A nanobody against Cas2, substitution by substitution

The starting design is a nanobody that sits against a helix and the following loop of Cas2, a CRISPR-associated endoribonuclease from Alphaproteobacteria. All structures and binding outcomes here are computed predictions, not measurements.

Target sequence: MNRFVVCYDIASDRRRLQIAQILDAYGDRIQESVFELPVASGLMQECLDSIMDVLDLSEDNLIVYPLCAACNEKTRYFGTSSTEPRIGEESVFVI

Starting nanobody: EVQLVESGGGLVQAGGSLRLSCVASGITVEKSILAWYRQPPGNERDWVATISPRRTQYADSVKGRFTVSRDNAKNTLYLQMNSLEPEDTATYYCWDYYNPIWGQGTLVTVSS

In silico complex, binder last:
Amino acid sequence: MNRFVVCYDIASDRRRLQIAQILDAYGDRIQESVFELPVASGLMQECLDSIMDVLDLSEDNLIVYPLCAACNEKTRYFGTSSTEPRIGEESVFVI
Amino acid sequence: EVQLVESGGGLVQAGGSLRLSCVASGITVEKSILAWYRQPPGNERDWVATISPRRTQYADSVKGRFTVSRDNAKNTLYLQMNSLEPEDTATYYCWDYYNPIWGQGTLVTVSS
């Protein structure tokens, strides 16, 4: 399954909350300003449309990294207290 | 496949106007998130403007002088540039946020 990793640096507290709320509908927060979205490209397009209603391109930054299935299998997870620890478990996503 | 072809660049006097075109194929301009970027000689690409289905945003340096619009019948994105300044000299690119590929661009030179 393909995934998208979204990283952001939003200047406004209000916009940052709004961006996080949009991303929560499509996936999971894995770091303070990083989400992992296990969605198809069509749903990612809907997500980006919503983000663009909020994002201020003059002062905000947001990056989308597409991960193919092979690359995702090589992901290494370290730590015990991140926003969504996955030690010994697989995440189940509904698409 | 997605293709974006820029045109309309040229030499223009400071204070003048120019309209750039970006003809799209493989996407529908009406529903897309599209942008104009520019690369001044010897510098990195800078964001100029973005149009999304419900919103248009401009870099501070071009607000009030540049306008982005669409012609859905021709599947074309436009950049109307007014009150041009020498610092607007750059190669201008259109760009699709969903299919991020760069074309050859169109050169705009603003003489003082």
């Amino acid at each position: 399954m393909n995934r998208f990793v979204v990283c952001y640096d939003i200047a406004s507290d209000r916009r940052r909350l709004q961006i996080a709320q949009i991303l929560d509908a499509y996936g999971d927060r894995i770091q303070e300003s990083v989400f992992e979205l296990p969605v198809a490209s069509g749903l990612m397009q809907e997500c980006l449309d919503s983000i663009m209603d909020v994002l201020d391109l003059s002062e905000d930054n947001l990056i989308v990294y597409p991960l193919c299935a092979a690359c995702n299998e090589k992901t290494r997870y370290f730590g015990t207290s991140s926003t969504e620890p996955r030690i010994g478990e697989e995440s189940v996503f509904v698409i | 496949e997605v293709q974006l072809v820029e045109s309309g660049g040229g030499l223009v006097q400071a204070g003048g106007s120019l309209r750039l075109s970006c003809v799209a194929s493989g996407i529908t301009v009406e529903k897309s998130i599209l942008a104009w970027y520019r690369q001044p000689p010897g510098n990195e690409r800078d964001w100029v403007a973005t149009i999304s289905p419900r919103r248009t945003q401009y870099a501070d340096s071009v607000k009030g002088r540049f306008t982005v619009s669409r012609d859905n019948a021709k599947n074309t994105l436009y950049l109307q540039m007014n009150s041009l300044e020498p610092e607007d000299t750059a190669t201008y690119y259109c760009w699709d946020y969903y299919n991020p590929i760069w074309g050859q661009g169109t050169l705009v030179t603003v003489s003082s």

Numbering runs sequentially along each chain, without an antibody scheme. In the binder's CDR2, Arg54 forms a salt bridge with target Asp53, Arg55 hydrogen bonds to the target backbone from Met52 through Leu55, and Gln57 bonds to the backbone of target Leu55 and Leu57. Binder Thr50 and framework Trp47 rest against target Leu57, while Ile33 of CDR1 covers target Met52. Further along the interface, Tyr98 of CDR3 lies against target Gln45 and Leu48, hydrogen bonding to the Gln45 backbone and to target Asp49. Each mutant is compared with the parent sequence, meaning the best design up to that point.

The first mutant, P53R+R55K+P100D, is computed to be unfavorable. The new Arg53 reaches target Asp49 and Ser50 and forms a salt bridge with target Asp53. Binder Lys55, however, loses the bonds that arginine made to the backbone of target Met52 and Val54, and binder position 100 makes no lasting contact either way. The cost cannot be assigned to any one substitution.

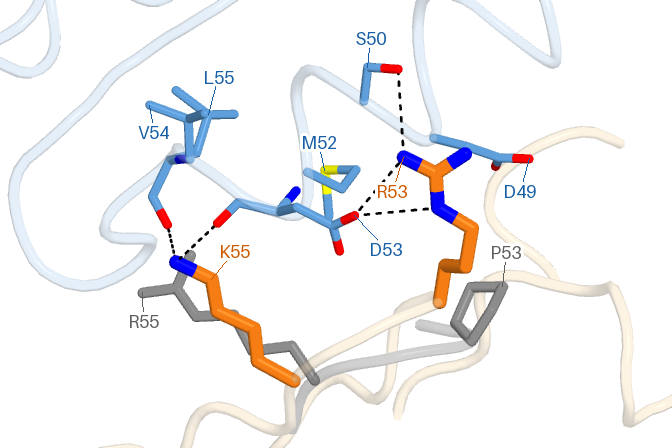
R55K and P53R, with old side chains in gray, new ones in orange, and target Asp49, Ser50 and Met52 through Leu55 in blue. Throughout, dashed lines are the polar contacts of just the one model drawn; some don't hold up in repeat predictions, and the text doesn't count them.

S52Y+R55P+Y98K is computed to be strongly unfavorable. The mutant cannot be placed reliably on the target, so there are no new contacts to read. It removes both Arg55 and Tyr98, which tie the binder to separate stretches of target backbone, and adds bulk at binder position 52. Any of these could contribute.

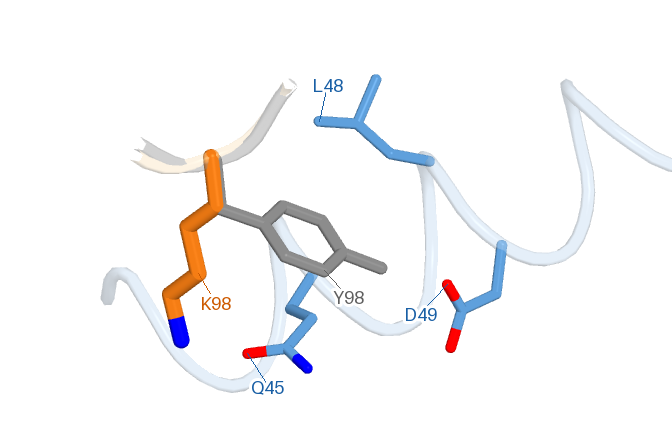
Y98K laid onto the parent's pose, beside target Gln45, Leu48 and Asp49.

On its own, P53R is computed to be favorable. Where proline only grazed target Asp49, arginine lies against it and forms a salt bridge, a plausible source of gain on this acidic face of the helix. Elsewhere, the backbone of binder Lys31 gains a hydrogen bond to target Gln45, and binder Tyr98 trades its packing on Gln45 for hydrogen bonds to target Ser41. This mutant becomes the parent sequence.

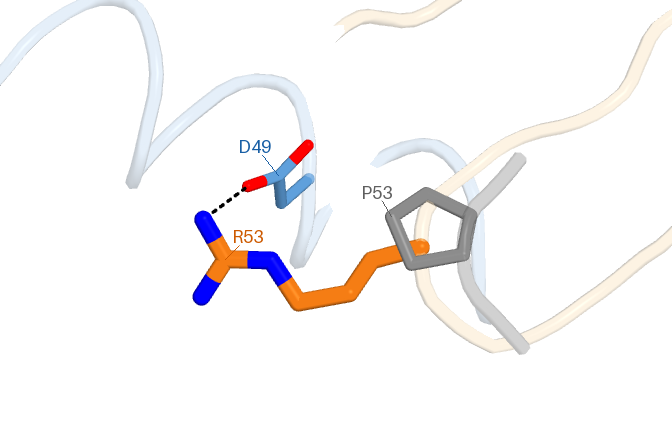
P53R beside target Asp49.

R55P, made in that new parent, is computed to be strongly unfavorable. Binder Arg55 was bonding to the backbone of target Met52, Asp53 and Leu55, and with proline no dependable binding geometry emerges. Proline cannot donate hydrogen bonds and also constrains the loop, either of which could unseat CDR2.

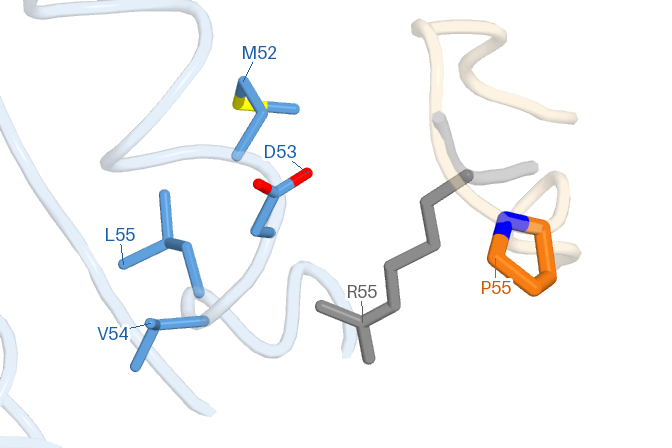
R55P superimposed on the parent's pose, with target Met52 through Leu55.

In CDR3, Y97V is computed to be unfavorable. The tyrosine only brushes target Leu57, and valine makes no persistent contact. So small a difference at the interface does not really explain the result.

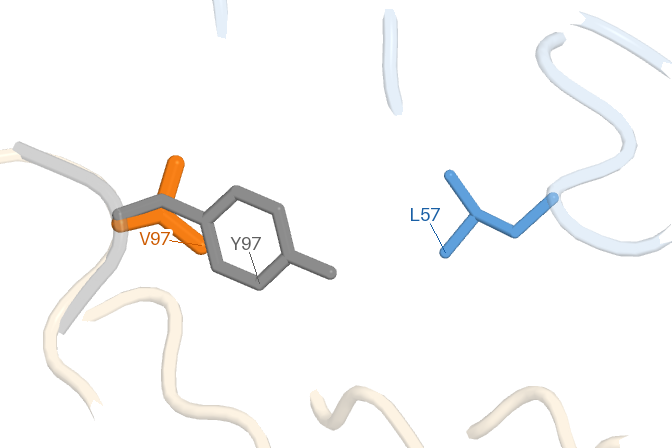
Y97V near target Leu57.

The combination K31R+R54K+R55T is computed to be strongly unfavorable. Binder position 31 loses its backbone bond to target Gln45, while Lys54 preserves the salt bridge to target Asp53. Binder Thr55 still bonds to the backbone of target Met52, but no longer to that of Asp53 or Leu55. Threonine's short reach is a reasonable suspect, although it is not tested alone.

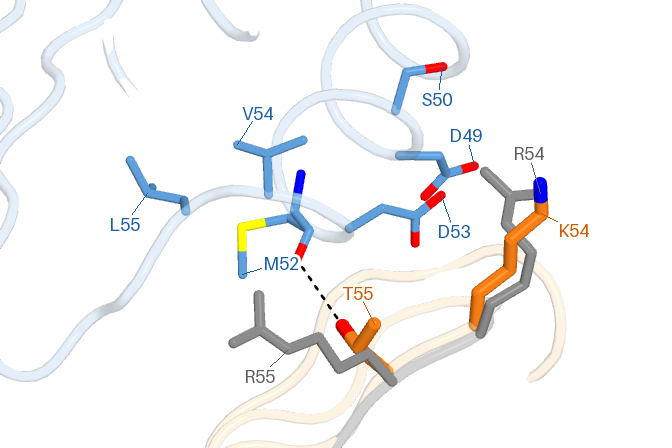
R55T and R54K with target Asp49, Ser50 and Met52 through Leu55.

R55Y is computed to be strongly unfavorable, and leaves the nanobody without a well-defined placement. A rigid ring with a single hydroxyl is probably a poor replacement for a flexible, positively charged donor among the backbone carbonyls at the end of the target helix.

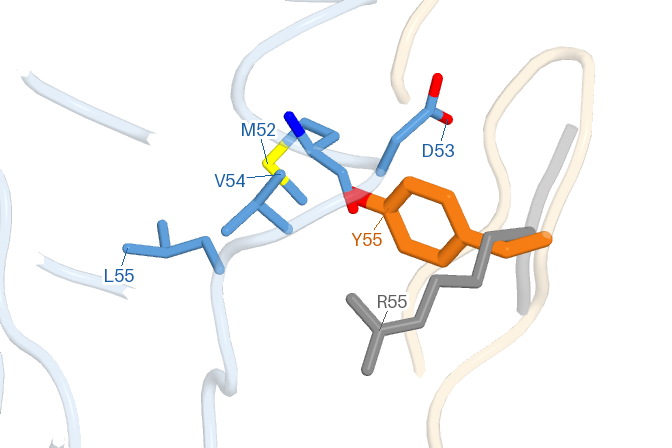
R55Y laid onto the parent's pose, with target Met52 through Leu55.

Nearby in CDR2, Q57V is computed to be strongly unfavorable. The glutamine was hydrogen bonding to the backbone of target Leu55 and Leu57, and the valine mutant yields no trustworthy complex. Valine is shorter and has no amide, which suggests that these bonds help hold the binder in register with the target loop.

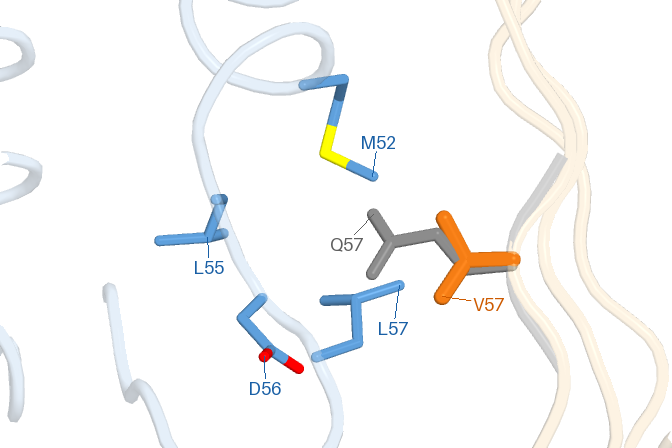
Q57V superimposed on the parent's pose, with target Met52, Leu55, Asp56 and Leu57.

Y98W is computed to be favorable. In the parent, binder Tyr98 concentrates its packing and hydrogen bonds on target Ser41. Tryptophan gives up those bonds and spreads across target Phe4, Ser41, Met44, Gln45 and Leu48. Covering this largely nonpolar patch with the bigger ring appears to outweigh the lost polar contacts, including the bond from binder Lys31 to target Gln45. The parent sequence now carries P53R+Y98W.

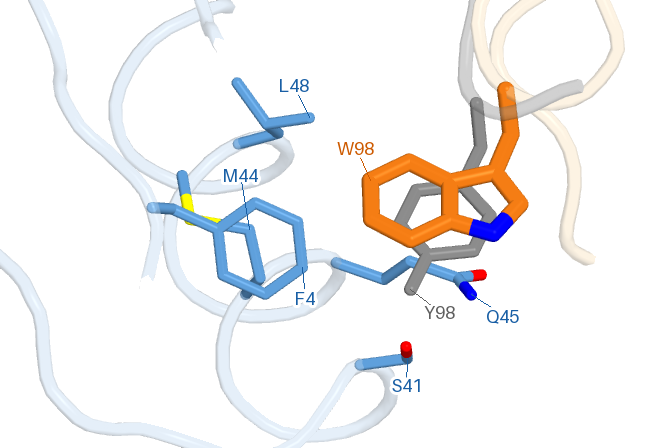
Y98W with target Phe4, Ser41, Met44, Gln45 and Leu48.

Together, K31L+R55K+P100L are computed to be favorable. The contacts do not show why. Binder positions 31 and 100 have no stable contact with the target before or after, and Lys55 keeps the packing and backbone bond at target Asp53 while losing the bonds to target Met52 and Leu55. Lysine is evidently acceptable in this setting, but no single substitution can take the credit. All three pass into the parent sequence.

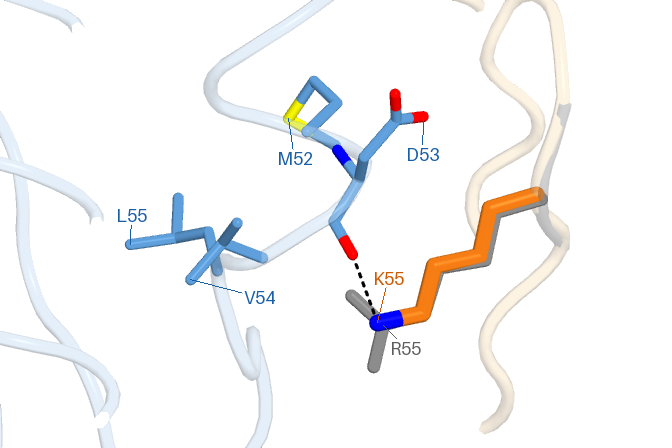
R55K beside target Met52 through Leu55.

The Q57F mutant is computed to be unfavorable. Phenylalanine lies against target Met52 and Leu57 but cannot make glutamine's bonds to the loop backbone, and binder Ile33 loses touch with target Leu48. Added nonpolar contact seems not to repay the loss of the amide.

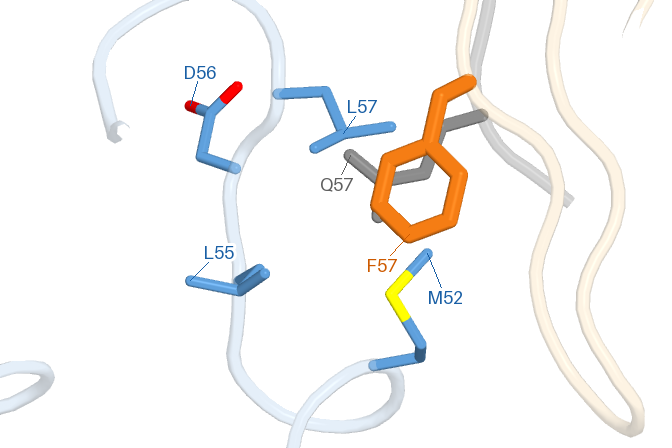
Q57F with target Met52, Leu55, Asp56 and Leu57.

R54N+K55R+W98Y is computed to be strongly unfavorable. Binder Arg55 recovers its run of backbone bonds, but Asn54 offers target Asp53 a neutral hydrogen bond in place of a salt bridge, and binder Arg53 switches its charge pairing from target Asp49 to Asp53. Binder Tyr98 also fails to reach target Phe4 and Met44. The causes are entangled, though restoring arginine clearly does not offset the rest.

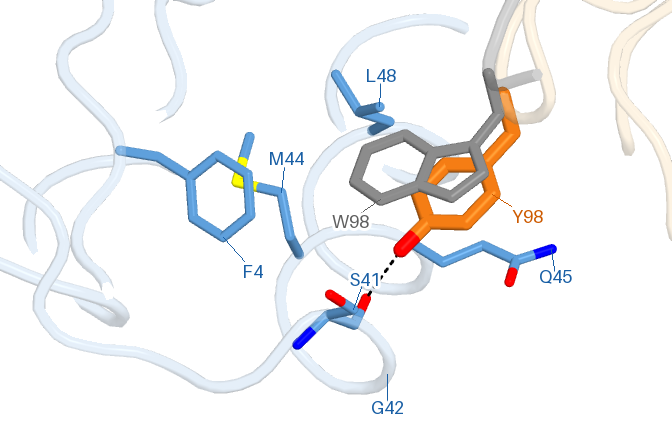
W98Y with target Phe4, Ser41, Gly42, Met44, Gln45 and Leu48.

With Y97H, the change is computed to be unfavorable. Like valine, histidine loses the glancing contact with target Leu57. The tyrosine may help support the shape of CDR3, but the interface contacts cannot establish that.

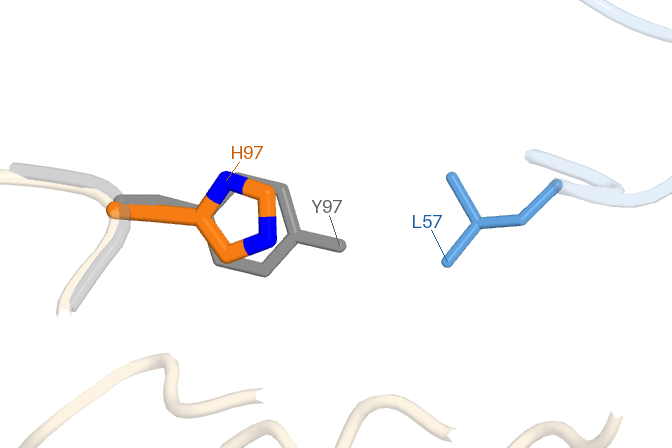
Y97H near target Leu57.

K55Y is computed to be strongly unfavorable. The lysine leans on target Asp53 and bonds to its backbone, whereas tyrosine merely skims target Met52 and Asp53. Tyrosine has now fared badly in place of both arginine and lysine, consistent with a need for a long, flexible cation here.

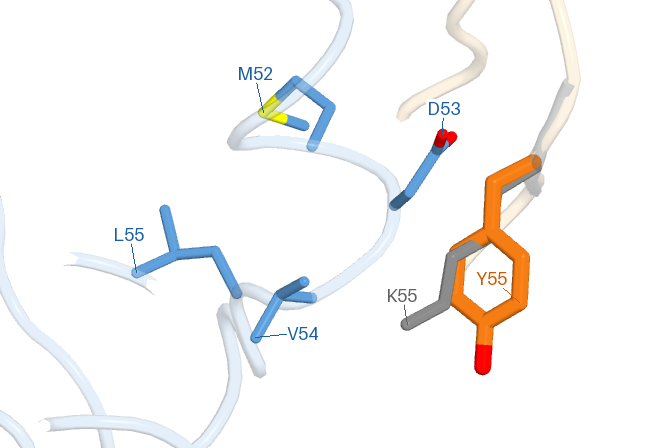
K55Y beside target Met52 through Leu55.

Taken alone, the reversion W98Y is computed to be strongly unfavorable. Tyrosine still touches target Ser41, Met44, Gln45 and Leu48 and adds a bond to the Ser41 backbone, while binder Lys55 gains one to the backbone of target Leu55. What disappears is the contact with target Phe4. This isolates the value of the tryptophan and suggests that filling the patch matters more than adding hydrogen bonds.

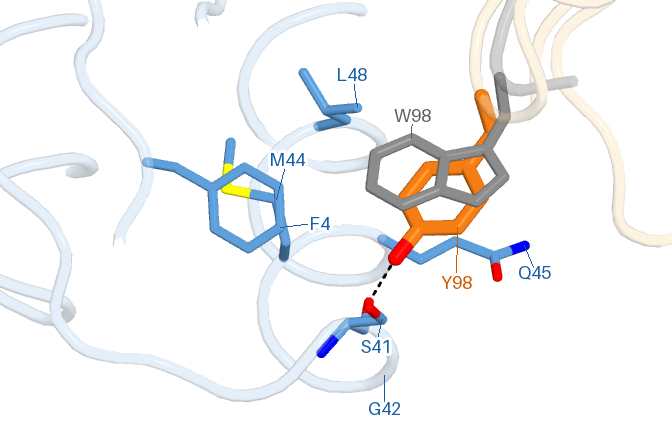
W98Y shown against target Phe4, Ser41, Gly42, Met44, Gln45 and Leu48.

The substitution R54K is computed to be unfavorable. Lysine stays against target Asp53 but here makes no salt bridge, and a new bond from the backbone of binder Arg53 to target Asp49 does not compensate. Lysine did form the bridge in an earlier combination, so arginine's broad guanidinium group may simply make the pairing more dependable.

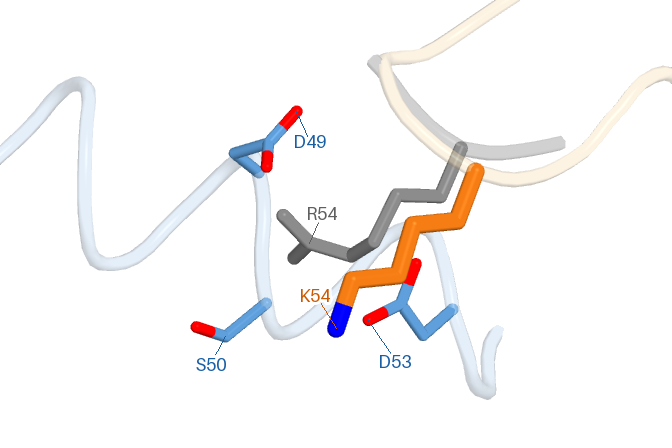
R54K with target Asp49, Ser50 and Asp53.

Next door, R53K is computed to be roughly neutral, and the parent sequence keeps its arginine. Lysine retains the packing against target Asp49 without the salt bridge. That tempers the earlier reading of P53R: the gain may come from packing, nearby positive charge or the removal of proline, more than from one particular ion pair.

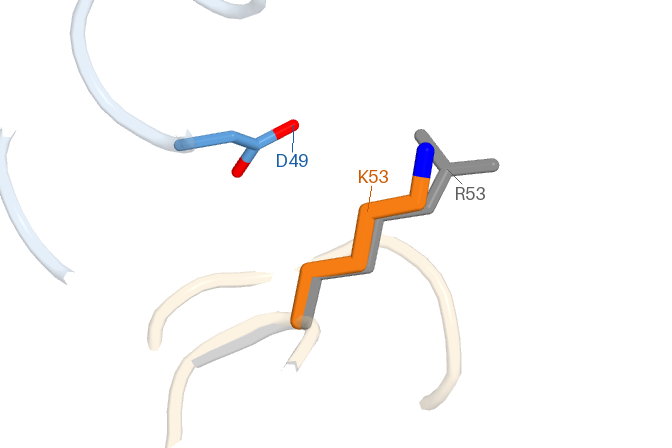
R53K beside target Asp49.

S52Q is computed to be strongly unfavorable. Glutamine keeps serine's contact with target Met52 and adds hydrogen bonds to target Asp53 and the backbone of target Asp49, while binder Lys55 gains a bond to the target Met52 backbone. These gains do not account for the outcome. One possibility is that the longer side chain crowds CDR2 against the helix.

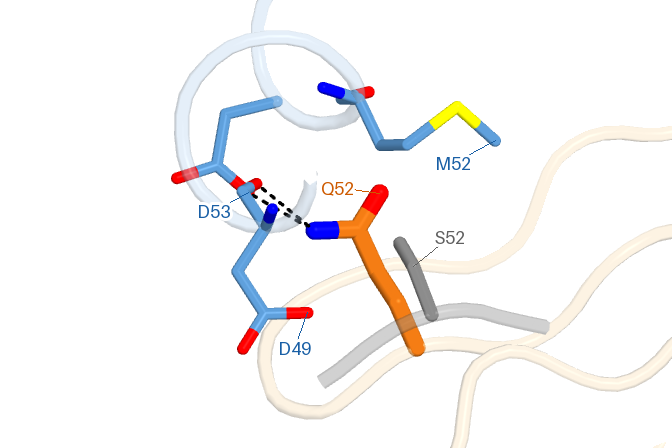
S52Q with target Asp49, Met52 and Asp53.

The best design overall is therefore K31L+P53R+R55K+Y98W+P100L. It is computed to be far more favorable than the starting nanobody, and its interface is predicted with confidence.

Final nanobody: EVQLVESGGGLVQAGGSLRLSCVASGITVELSILAWYRQPPGNERDWVATISRRKTQYADSVKGRFTVSRDNAKNTLYLQMNSLEPEDTATYYCWDYWNLIWGQGTLVTVSS

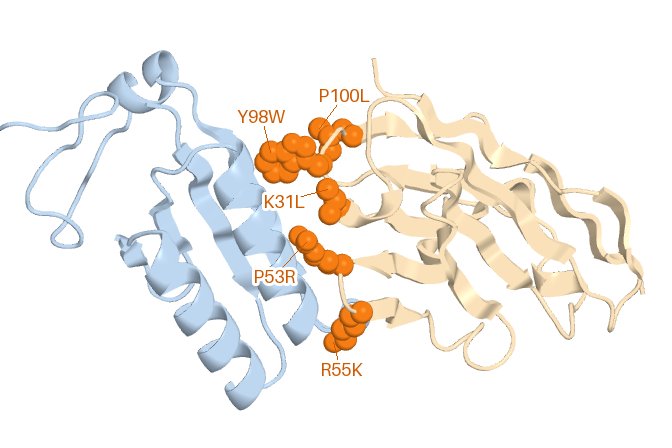
The whole final complex, with the target in pale blue, the binder in pale orange and side chains that differ from the start as orange spheres.

Against this target, the predictions favor a large aromatic side chain in CDR3 together with a basic CDR2. Binder position 98 does best with tryptophan, which spans the patch formed by target Phe4, Met44 and Leu48. Binder positions 53 to 55 suit long, positively charged side chains facing target Asp49, Asp53 and the backbone at the end of the helix. Arginine or lysine serves at 53 and 55, while arginine is preferred at 54. Binder position 57 favors glutamine, whose amide bonds to the target loop. Around these, binder Ile33, Trp47 and Thr50 cover target Leu48, Met52 and Leu57, although no substitution tests them. The binder's Leu31 and Leu100 arrive within a favorable combination and have no established role of their own.

The predictions argue against proline or tyrosine at binder position 55, valine or phenylalanine at 57, and a return to tyrosine at 98. They also favor leaving binder Tyr97 in place and keeping Ser52 small, even when a larger side chain offers extra hydrogen bonds.